Q: The target is carbon monoxide dehydrogenase from Chloroflexota, possibly just one domain: MDITGSQKVKAPRPQVFEALQNPEILKNCIPGCEAAEFVDFPSGRQLKLTVLLNIPGLKGPYTVFLQTGEIVVPSRVVLIAEPTSSLGSVKATCAIDLSDDAEGTNLSYNTHAQLEGKIAATPDMIIKGAVKVALDQFFKNFEKQVSTTRA

The starting minibinder is: HEEEEEEEEEERLLRIFRRLAREFARLMIELERRIRRGDSEESIREVIRQIQRYAPYIFLFLLIPH

This is the structural model for those sequences.
Amino acid sequence: MDITGSQKVKAPRPQVFEALQNPEILKNCIPGCEAAEFVDFPSGRQLKLTVLLNIPGLKGPYTVFLQTGEIVVPSRVVLIAEPTSSLGSVKATCAIDLSDDAEGTNLSYNTHAQLEGKIAATPDMIIKGAVKVALDQFFKNFEKQVSTTRA
Amino acid sequence: HEEEEEEEEEERLLRIFRRLAREFARLMIELERRIRRGDSEESIREVIRQIQRYAPYIFLFLLIPH
């Protein structure tokens, strides 16, 4: 399944690119995120997130790892997630592209995801809808963070 | 014993995820109904806010290796 969206950011493209690699900014854009840091593994650099889900029956905190993929300075960042569990697996790639526009930067994201196992029984429309809303909200929060730090 | 405990935890986590997905789907259906009915902007925005509250939790649930 493919999920796409865009967000206009009133800041120069290099500044937006730097913000995408700032773990403090990323932490502030993710609901329930208590910590974010980049960690180097032999396989590559990953973004480690510590999150609390305020959902009855779930205990926290939880750890999420996002692998870094292709980076083209100052225009492209690719993040990869491949979590595996007893509920199934996810293989997701989110490409973030930055381009100049009249008022600053246009940020476009394109996510490709493949779900397997018991979680894949959920209708695609529901999964795509939730991911779209979550990503659009994340990048709207990101825009607010970048605009605020400009001062 | 270990197989039984794994199956019980799996069933519990699936129940939680399916409940989240059902609630999100219900809200999306309610949003369509309010728009089709011609509800006020405030009434429609109320449902949008609830959708926005659930979406990150479904998203993050998918990313957590349970």

A: Structures and binding changes here are computed predictions, unconfirmed by measurement.

Q: Is predicted binding impaired by Ala55Glu, Leu62Asn and Ile64Val? Binder Ala55 touches target Ala130, Val133 and Ala134; Leu62 touches target Ile127; Ile64, target Leu53 and Tyr62.

A: Yes, severely, in the prediction, so the starting design remains the incumbent. No reliable pose emerges. Polar groups at two nonpolar contacts may be responsible.

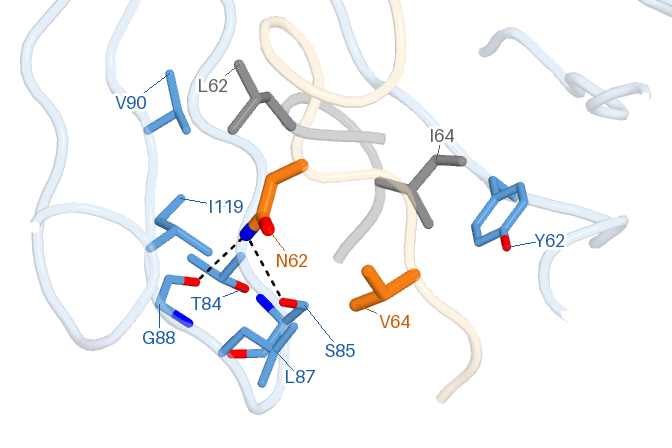
Leu62Asn and Ile64Val near target Tyr62, Val90 and Ile119, with old side chains gray, new ones orange and target residues blue. Dashes in these pictures mark polar contacts in a single prediction; only those that persist from model to model count as bonds in the text.

Q: I'm worried Glu10Asp, Ile51Ser and Leu60Phe might wreck predicted binding. Should I be? Glu10 forms a salt bridge with target Lys118, Ile51 touches target Val133, and Leu60 meets target Ile30 and Leu53.

A: Yes, binding is predicted to worsen. Asp10 trades the salt bridge for a hydrogen bond to target Ser86, Ser51 only grazes Val133, and Phe60 exchanges Leu53 for target Val51. Lost nonpolar packing may contribute.

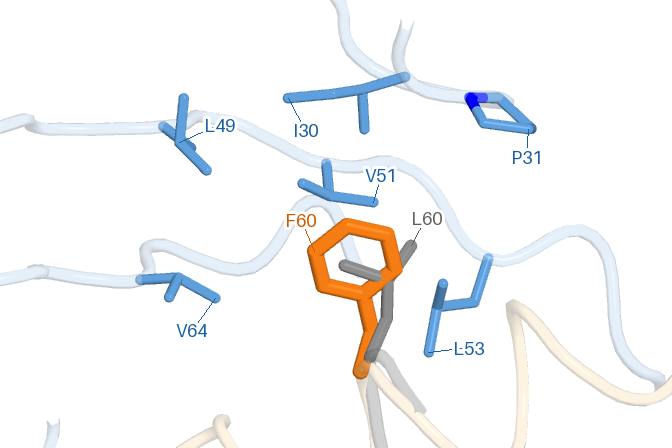
Leu60Phe among target Ile30, Val51 and Leu53.

Q: Is the binder predicted to bind better with Gln52Asn, Ala55Phe and Pro65Thr? Gln52 hydrogen-bonds to target Gln137, Ala55 faces the target's Ala130 helix, and Pro65 skims its 83–85 loop.

A: No, it's predicted to bind far worse, with no dependable pose. Both larger residues at 55 accompany steep drops, suggesting little room there.

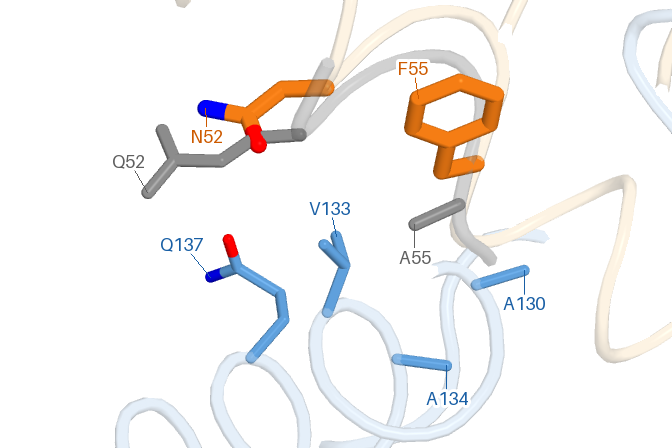
Ala55Phe and Gln52Asn beside target Ala130, Ala134 and Gln137.

Q: Which way does computed affinity move with Ala55Gly, Tyr57Arg and Pro65Leu? Ala55 meets that same helix, Tyr57 touches target Leu53 and Ile55, and Pro65 makes only glancing contact.

A: Upward, by prediction; all three mutations enter the incumbent. Gly55 hardly touches the helix. Arg57 keeps Ile55 and hydrogen-bonds to target Asn54's backbone, while Leu65 nestles against target Pro83, Thr84, Leu87 and Ser89. The added bond and fuller loop packing could both help.

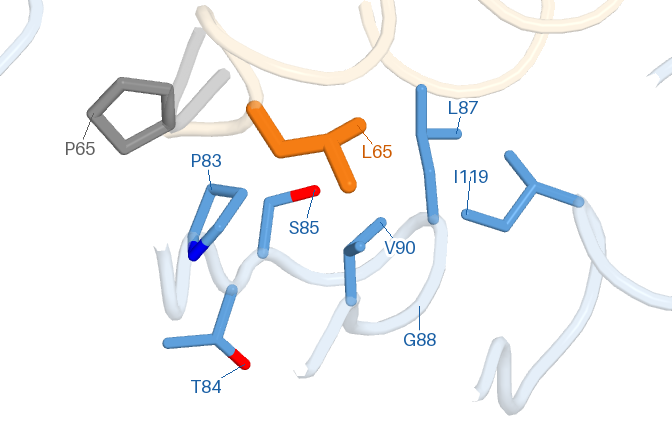
Pro65Leu beside target Pro83, Thr84 and Leu87.

Q: Would Glu10Asp, Ile58Leu and Leu62Tyr be a gain or a loss? Glu10 pairs with target Lys118, Ile58 touches target Ala130, and Leu62 meets target Val90 and Ile127.

A: A large predicted loss. Asp10 again misses the salt bridge, and Leu58 keeps Ala130. Tyr62 also reaches target Leu115 and Ile119, but its hydroxyl may suit this greasy pocket poorly.

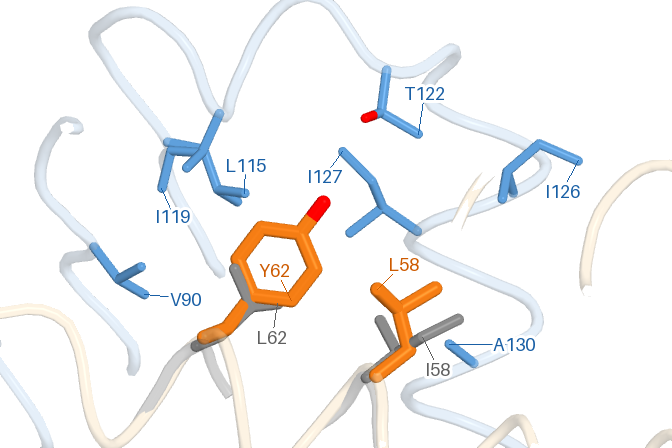
Leu62Tyr and Ile58Leu near target Val90, Ile127 and Ala130.

Q: Is modelled binding impaired by Ile16Val, Leu20Ile, Ile51Met and Leu63Tyr? The old residues touch target Leu58, Ile55, Val133 and Val64, respectively.

A: Yes, heavily, according to the prediction. Val16 loses Leu58, while Ile20 and Met51 retain their partners. Tyr63 spreads onto target Leu66, Ala81 and Pro83, yet binder Leu62 loses target Ile127. The ring may shift the binder's seating.

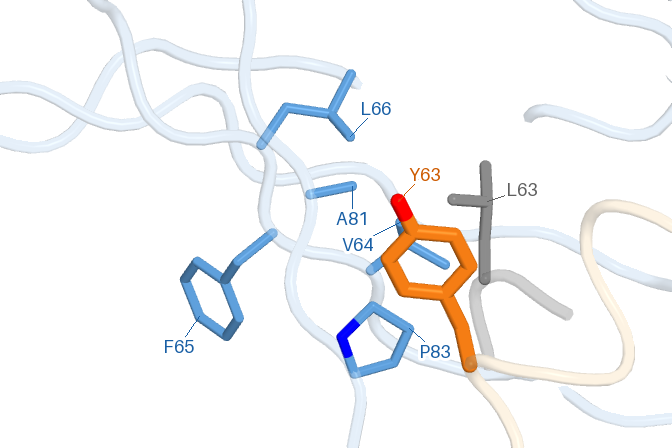
Leu63Tyr against target Val64, Leu66, Ala81 and Pro83.

Q: Should I worry about Phe24Trp, Leu63Trp and Leu65Asn? Phe24 lies on target Gly129, Ala130 and Val133, Leu63 on target Val64, and Leu65 on the target's Pro83 loop.

A: Yes, weaker binding is expected. Trp24 adds target Ile126, and Trp63 packs broadly and hydrogen-bonds to target Phe65's backbone. Asn65 bonds to target Thr84's backbone but loses Leu87 and Ser89. The bulky rings may fit poorly despite touching more.

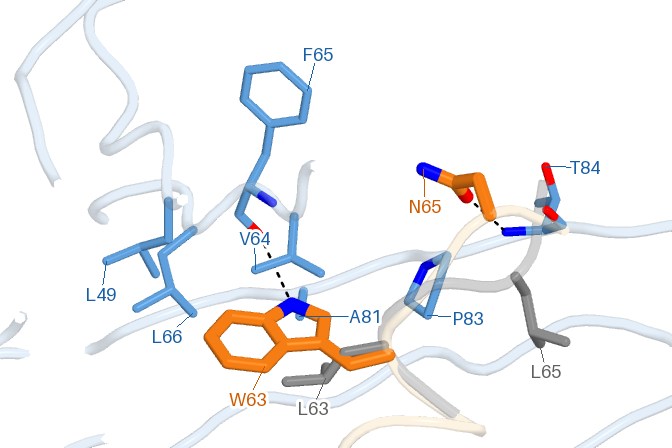
Leu65Asn and Leu63Trp near target Val64, Phe65 and Thr84.

Q: Is predicted binding better with Ala25Val, Phe59Tyr, Leu62Phe and Leu65Val? Ala25 touches target Ile126; Phe59, target Val131 and Ala134; Leu62, target Val90 and Ile127; Leu65, the target's Pro83 loop.

A: No, far worse in the model, which finds no convincing pose. Three positions grow, so crowding is plausible; even without a hydroxyl, a ring at 62 may not fit.

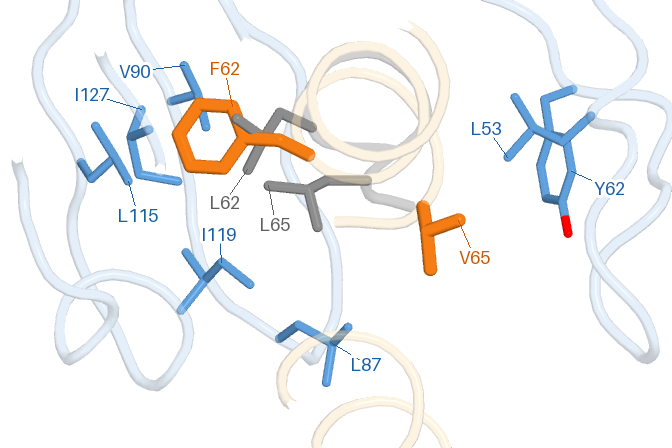
Leu65Val and Leu62Phe near target Leu87, Val90 and Ile127.

Q: Where does predicted affinity go with Leu13Val, Phe61Gln and Leu65Pro? Leu13 and Phe61 both touch target Leu58 and Leu87, and Leu65 rests on the target's Pro83 loop.

A: Downward, as computed. Val13 keeps only Leu87, Gln61 only Leu58, and Pro65 just brushes the loop. Binder Glu10's salt bridge also disappears. Thinner cover over the two target leucines may matter.

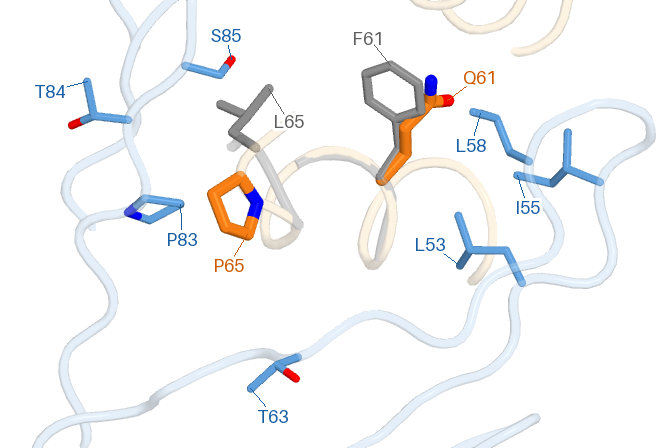
Leu65Pro and Phe61Gln near target Leu58, Pro83 and Thr84.

Q: Gain or loss with Ile16Tyr, Arg57Ala, Ile58Ala and Leu65Ile? Ile16 touches target Leu58; Arg57, target Asn54 and Ile55; Ile58, target Ala130; Leu65, the target's Pro83 loop.

A: A major predicted loss, leaving no trustworthy pose. The alanines probably remove useful packing, and Ala57 has no side chain capable of hydrogen bonding.

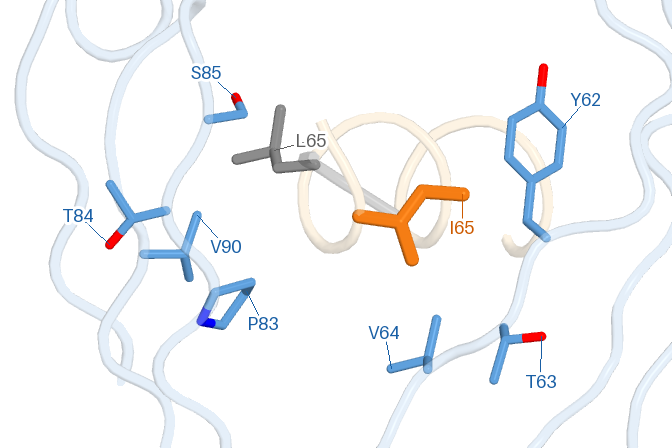
Leu65Ile near target Pro83, Thr84 and Ser85.

Q: Do Leu13Val, Leu60Ile, Leu63Met and Leu65Glu impair computed binding? The old residues touch the target's Leu58 and Leu87, its Leu53, its Val64 and its Pro83 loop, respectively.

A: No, predicted binding is preserved, and the incumbent stays. Val13 keeps Leu58, Ile60 adds target Val51, and Met63 adds target Ala81. Glu65 touches target Phe65 and Pro83 and makes a backbone-to-backbone hydrogen bond with target Thr63. These gains may offset the lost loop packing.

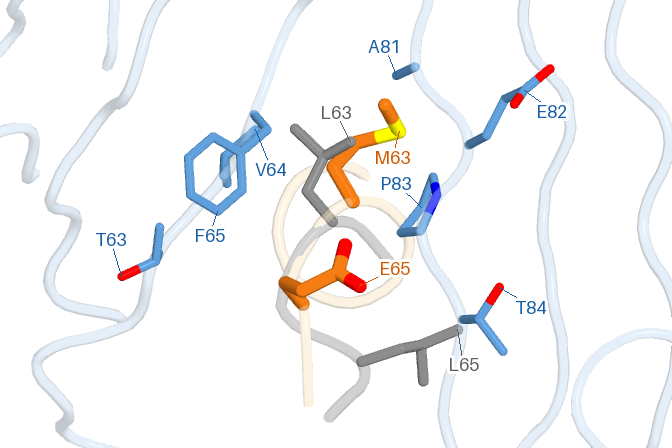
Leu65Glu and Leu63Met near target Thr63, Val64 and Ala81, with the old binder overlaid on the new pose.

Q: Might Glu6Arg, Pro56Gly, Leu60Met and Ile64Thr wreck modelled binding? Glu6 has no steady partner, Pro56 touches target Ala134, Leu60 target Leu53, and Ile64 target Leu53 and Tyr62.

A: No, they should enhance it, by prediction, and all four join the incumbent. Arg6 remains unpartnered, Gly56 only grazes Ala134, and Thr64 keeps both contacts. Met60 spans target Ile30, Val51 and Leu53, and binder Gln52 regains its hydrogen bond to target Gln137. Flexible methionine may fill its pocket better, though no variant isolates it.

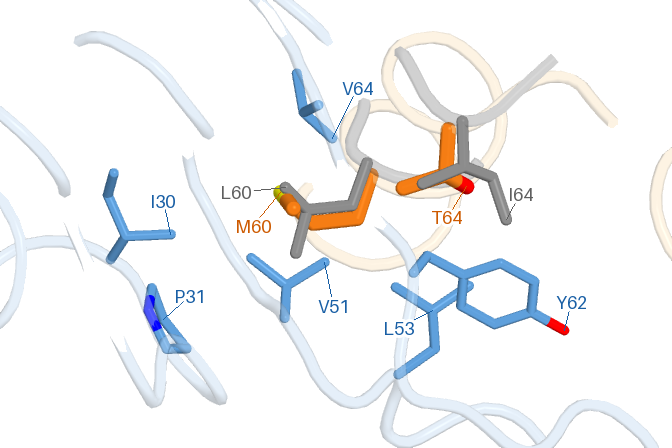
Ile64Thr and Leu60Met beside target Ile30, Val51, Leu53 and Tyr62.

Q: Is the binder predicted to bind better with Glu10Gln, Leu13Ile, Gly56Ala and Thr64Ile? Glu10 pairs with target Lys118, Leu13 touches target Leu58 and Leu87, Gly56 skims target Ala134, and Thr64 meets target Leu53 and Tyr62.

A: No, about the same in the model, so the incumbent stands. Gln10 swaps the salt bridge for a hydrogen bond to target Ser86, and the others keep their contacts. The bridge appears replaceable.

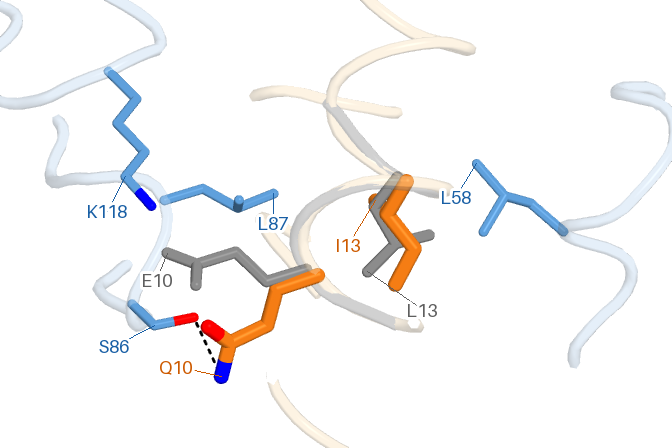
Glu10Gln and Leu13Ile near target Ser86, Leu87 and Lys118.

Q: Which way is affinity expected to move with Glu3Pro, Glu10Asp and Ala21Leu? Glu3 has no lasting contact, Glu10 pairs with target Lys118, and Ala21 brushes target Thr122 and Ile126.

A: Predicted affinity stays put, as does the incumbent. Pro3 remains unengaged, Asp10 hydrogen-bonds to target Ser86, and Leu21 rests more fully on both neighbors. Asp10 is tolerated here, so its companions may explain the earlier drops.

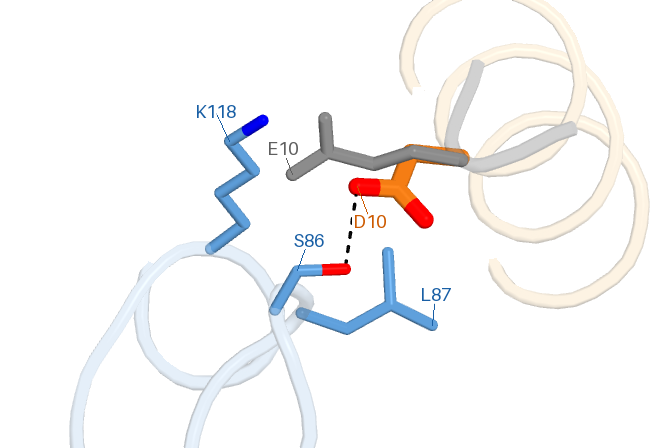
Glu10Asp beside target Ser86, Leu87 and Lys118.

Q: Would Arg57Met, Phe59Leu and Phe61Tyr be a gain or a loss? Arg57 engages target Asn54 and Ile55; Phe59, target Val131, Ala134 and Leu135; Phe61, target Leu58 and Leu87.

A: Neither, by prediction, so none is kept. Met57 loses the hydrogen bond but holds Ile55, Leu59 retains only Ala134, and Tyr61 keeps both leucines. A long side chain at 57 may matter more than its bond.

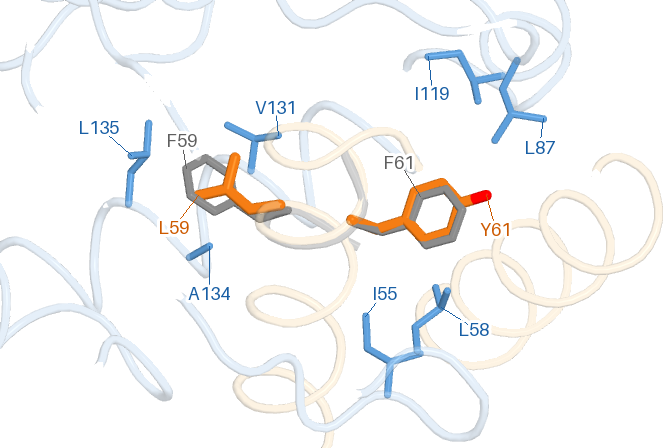
Phe61Tyr and Phe59Leu near target Leu58, Leu87 and Ala134.

Q: Is predicted binding impaired by Phe24Gln, Phe59Trp and Thr64Asp? Phe24 covers target Gly129 and Ala130; Phe59, target Val131, Ala134 and Leu135; Thr64, target Leu53 and Tyr62.

A: Yes, drastically, in the prediction, and no credible pose remains. Gln24 and Asp64 bring polar groups to nonpolar surfaces, and tryptophan may be too large at 59.

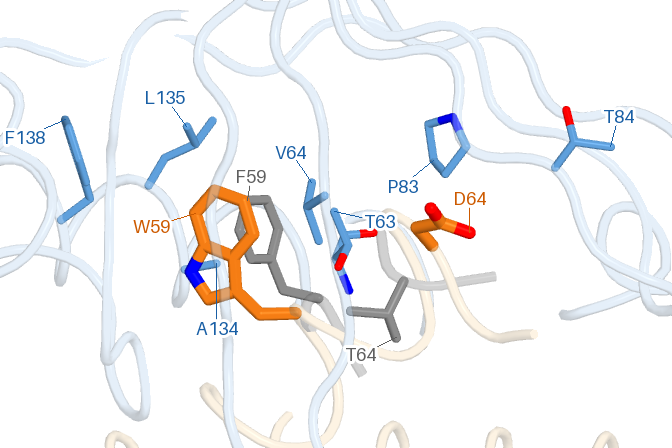
Thr64Asp and Phe59Trp near target Val64, Ala134 and Leu135.

Q: Should Ala25Ile, Arg57Val and Leu62Val worry me? Ala25 touches target Ile126; Arg57, target Asn54 and Ile55; Leu62, target Val90, Ile119 and Ile127.

A: Yes, binding is predicted to worsen sharply. Ile25 keeps Ile126, Val57 holds only Ile55, and Val62 reaches only Val90. Valine probably underfills that pocket, and branching next to the backbone makes all three replacements less comfortable in helices.

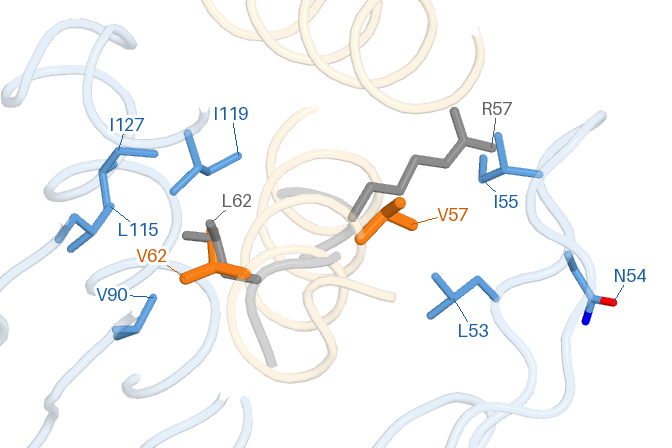
Leu62Val and Arg57Val near target Asn54, Val90 and Ile127.

Q: Is computed binding better with Glu10Asp, Ile16Leu, Phe24Tyr and Leu62Lys? Glu10 pairs with target Lys118; Ile16 touches target Gly57 and Leu58; Phe24, target Gly129 and Ala130; Leu62, the target's Val90 pocket.

A: No, much worse as modelled, and the pose is uncertain. Burying lysine's charge in that nonpolar pocket is a likely cost.

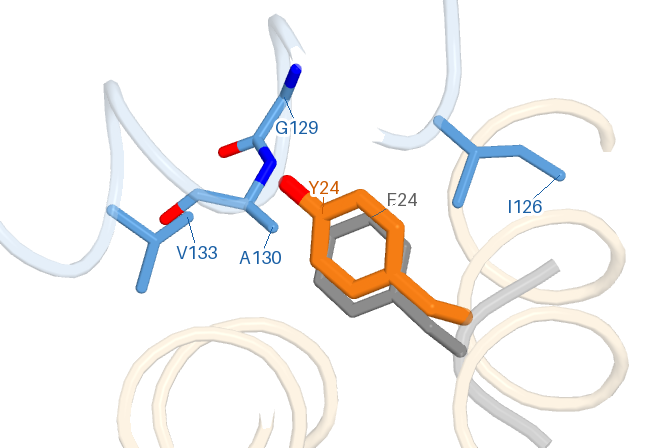
Phe24Tyr beside target Gly129, Ala130 and Val133.

Q: Where does modelled affinity go with Leu20Val, Arg57Tyr, Phe59Ile and Thr64Ile? Leu20 touches target Ile55; Arg57, target Asn54 and Ile55; Phe59, target Val131, Ala134 and Leu135; Thr64, target Leu53 and Tyr62.

A: Downward, the model predicts. Val20 scarcely reaches Ile55, though Tyr57 keeps both partners and the hydrogen bond. Ile59 trades Leu135 for target Ala130, and Ile64 loses Leu53. Looser packing on the target's 53–55 stretch may contribute.

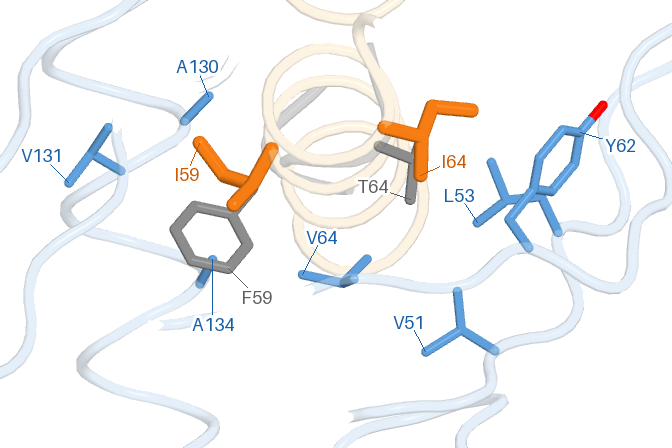
Phe59Ile and Thr64Ile near target Tyr62, Val131 and Ala134.

Q: Which design is best overall?

A: The one carrying Ala55Gly, Tyr57Arg and Pro65Leu plus Glu6Arg, Pro56Gly, Leu60Met and Ile64Thr. It is predicted to bind better than the start, with a confidently modelled interface: HEEEEREEEEERLLRIFRRLAREFARLMIELERRIRRGDSEESIREVIRQIQRYGGRIFMFLLTLH

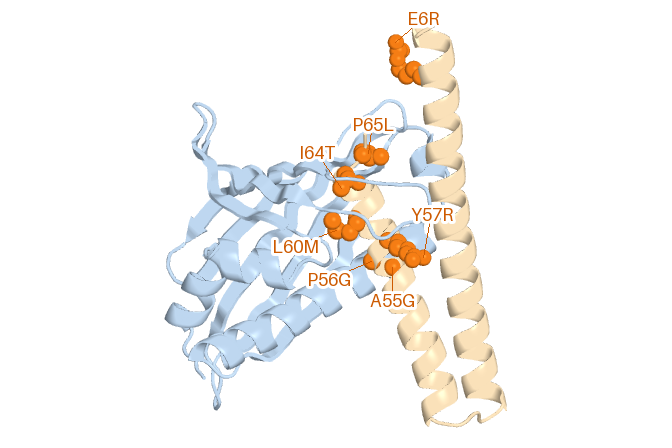
The final complex, target pale blue and binder pale orange, with side chains that differ from the start as orange spheres.

Q: What does this target want from a binder?

A: The predictions favor closely fitted, mostly nonpolar side chains along the binder's second helix, though mutations always come in groups, so individual roles are inferred. Leu62 suits the pocket of target Val90, Ile119 and Ile127; every replacement accompanies a large predicted loss. Met60 suits target Ile30, Val51 and Leu53, and phenylalanine or tyrosine at 61 covers target Leu58 and Leu87. Position 59 favors phenylalanine or leucine, and 57 a long arginine or methionine over target Ile55. Leu65 fits the target's Pro83 loop, although glutamate is tolerated. On the binder's first helix, the predictions favor keeping Ile16, Leu20, Phe24 and a small Ala25, while Glu10's salt bridge looks optional.

They disfavor bulk at binder position 55, rings at 62 or 63, larger rings at 59, short side chains at 57, and charge at 62 or 64.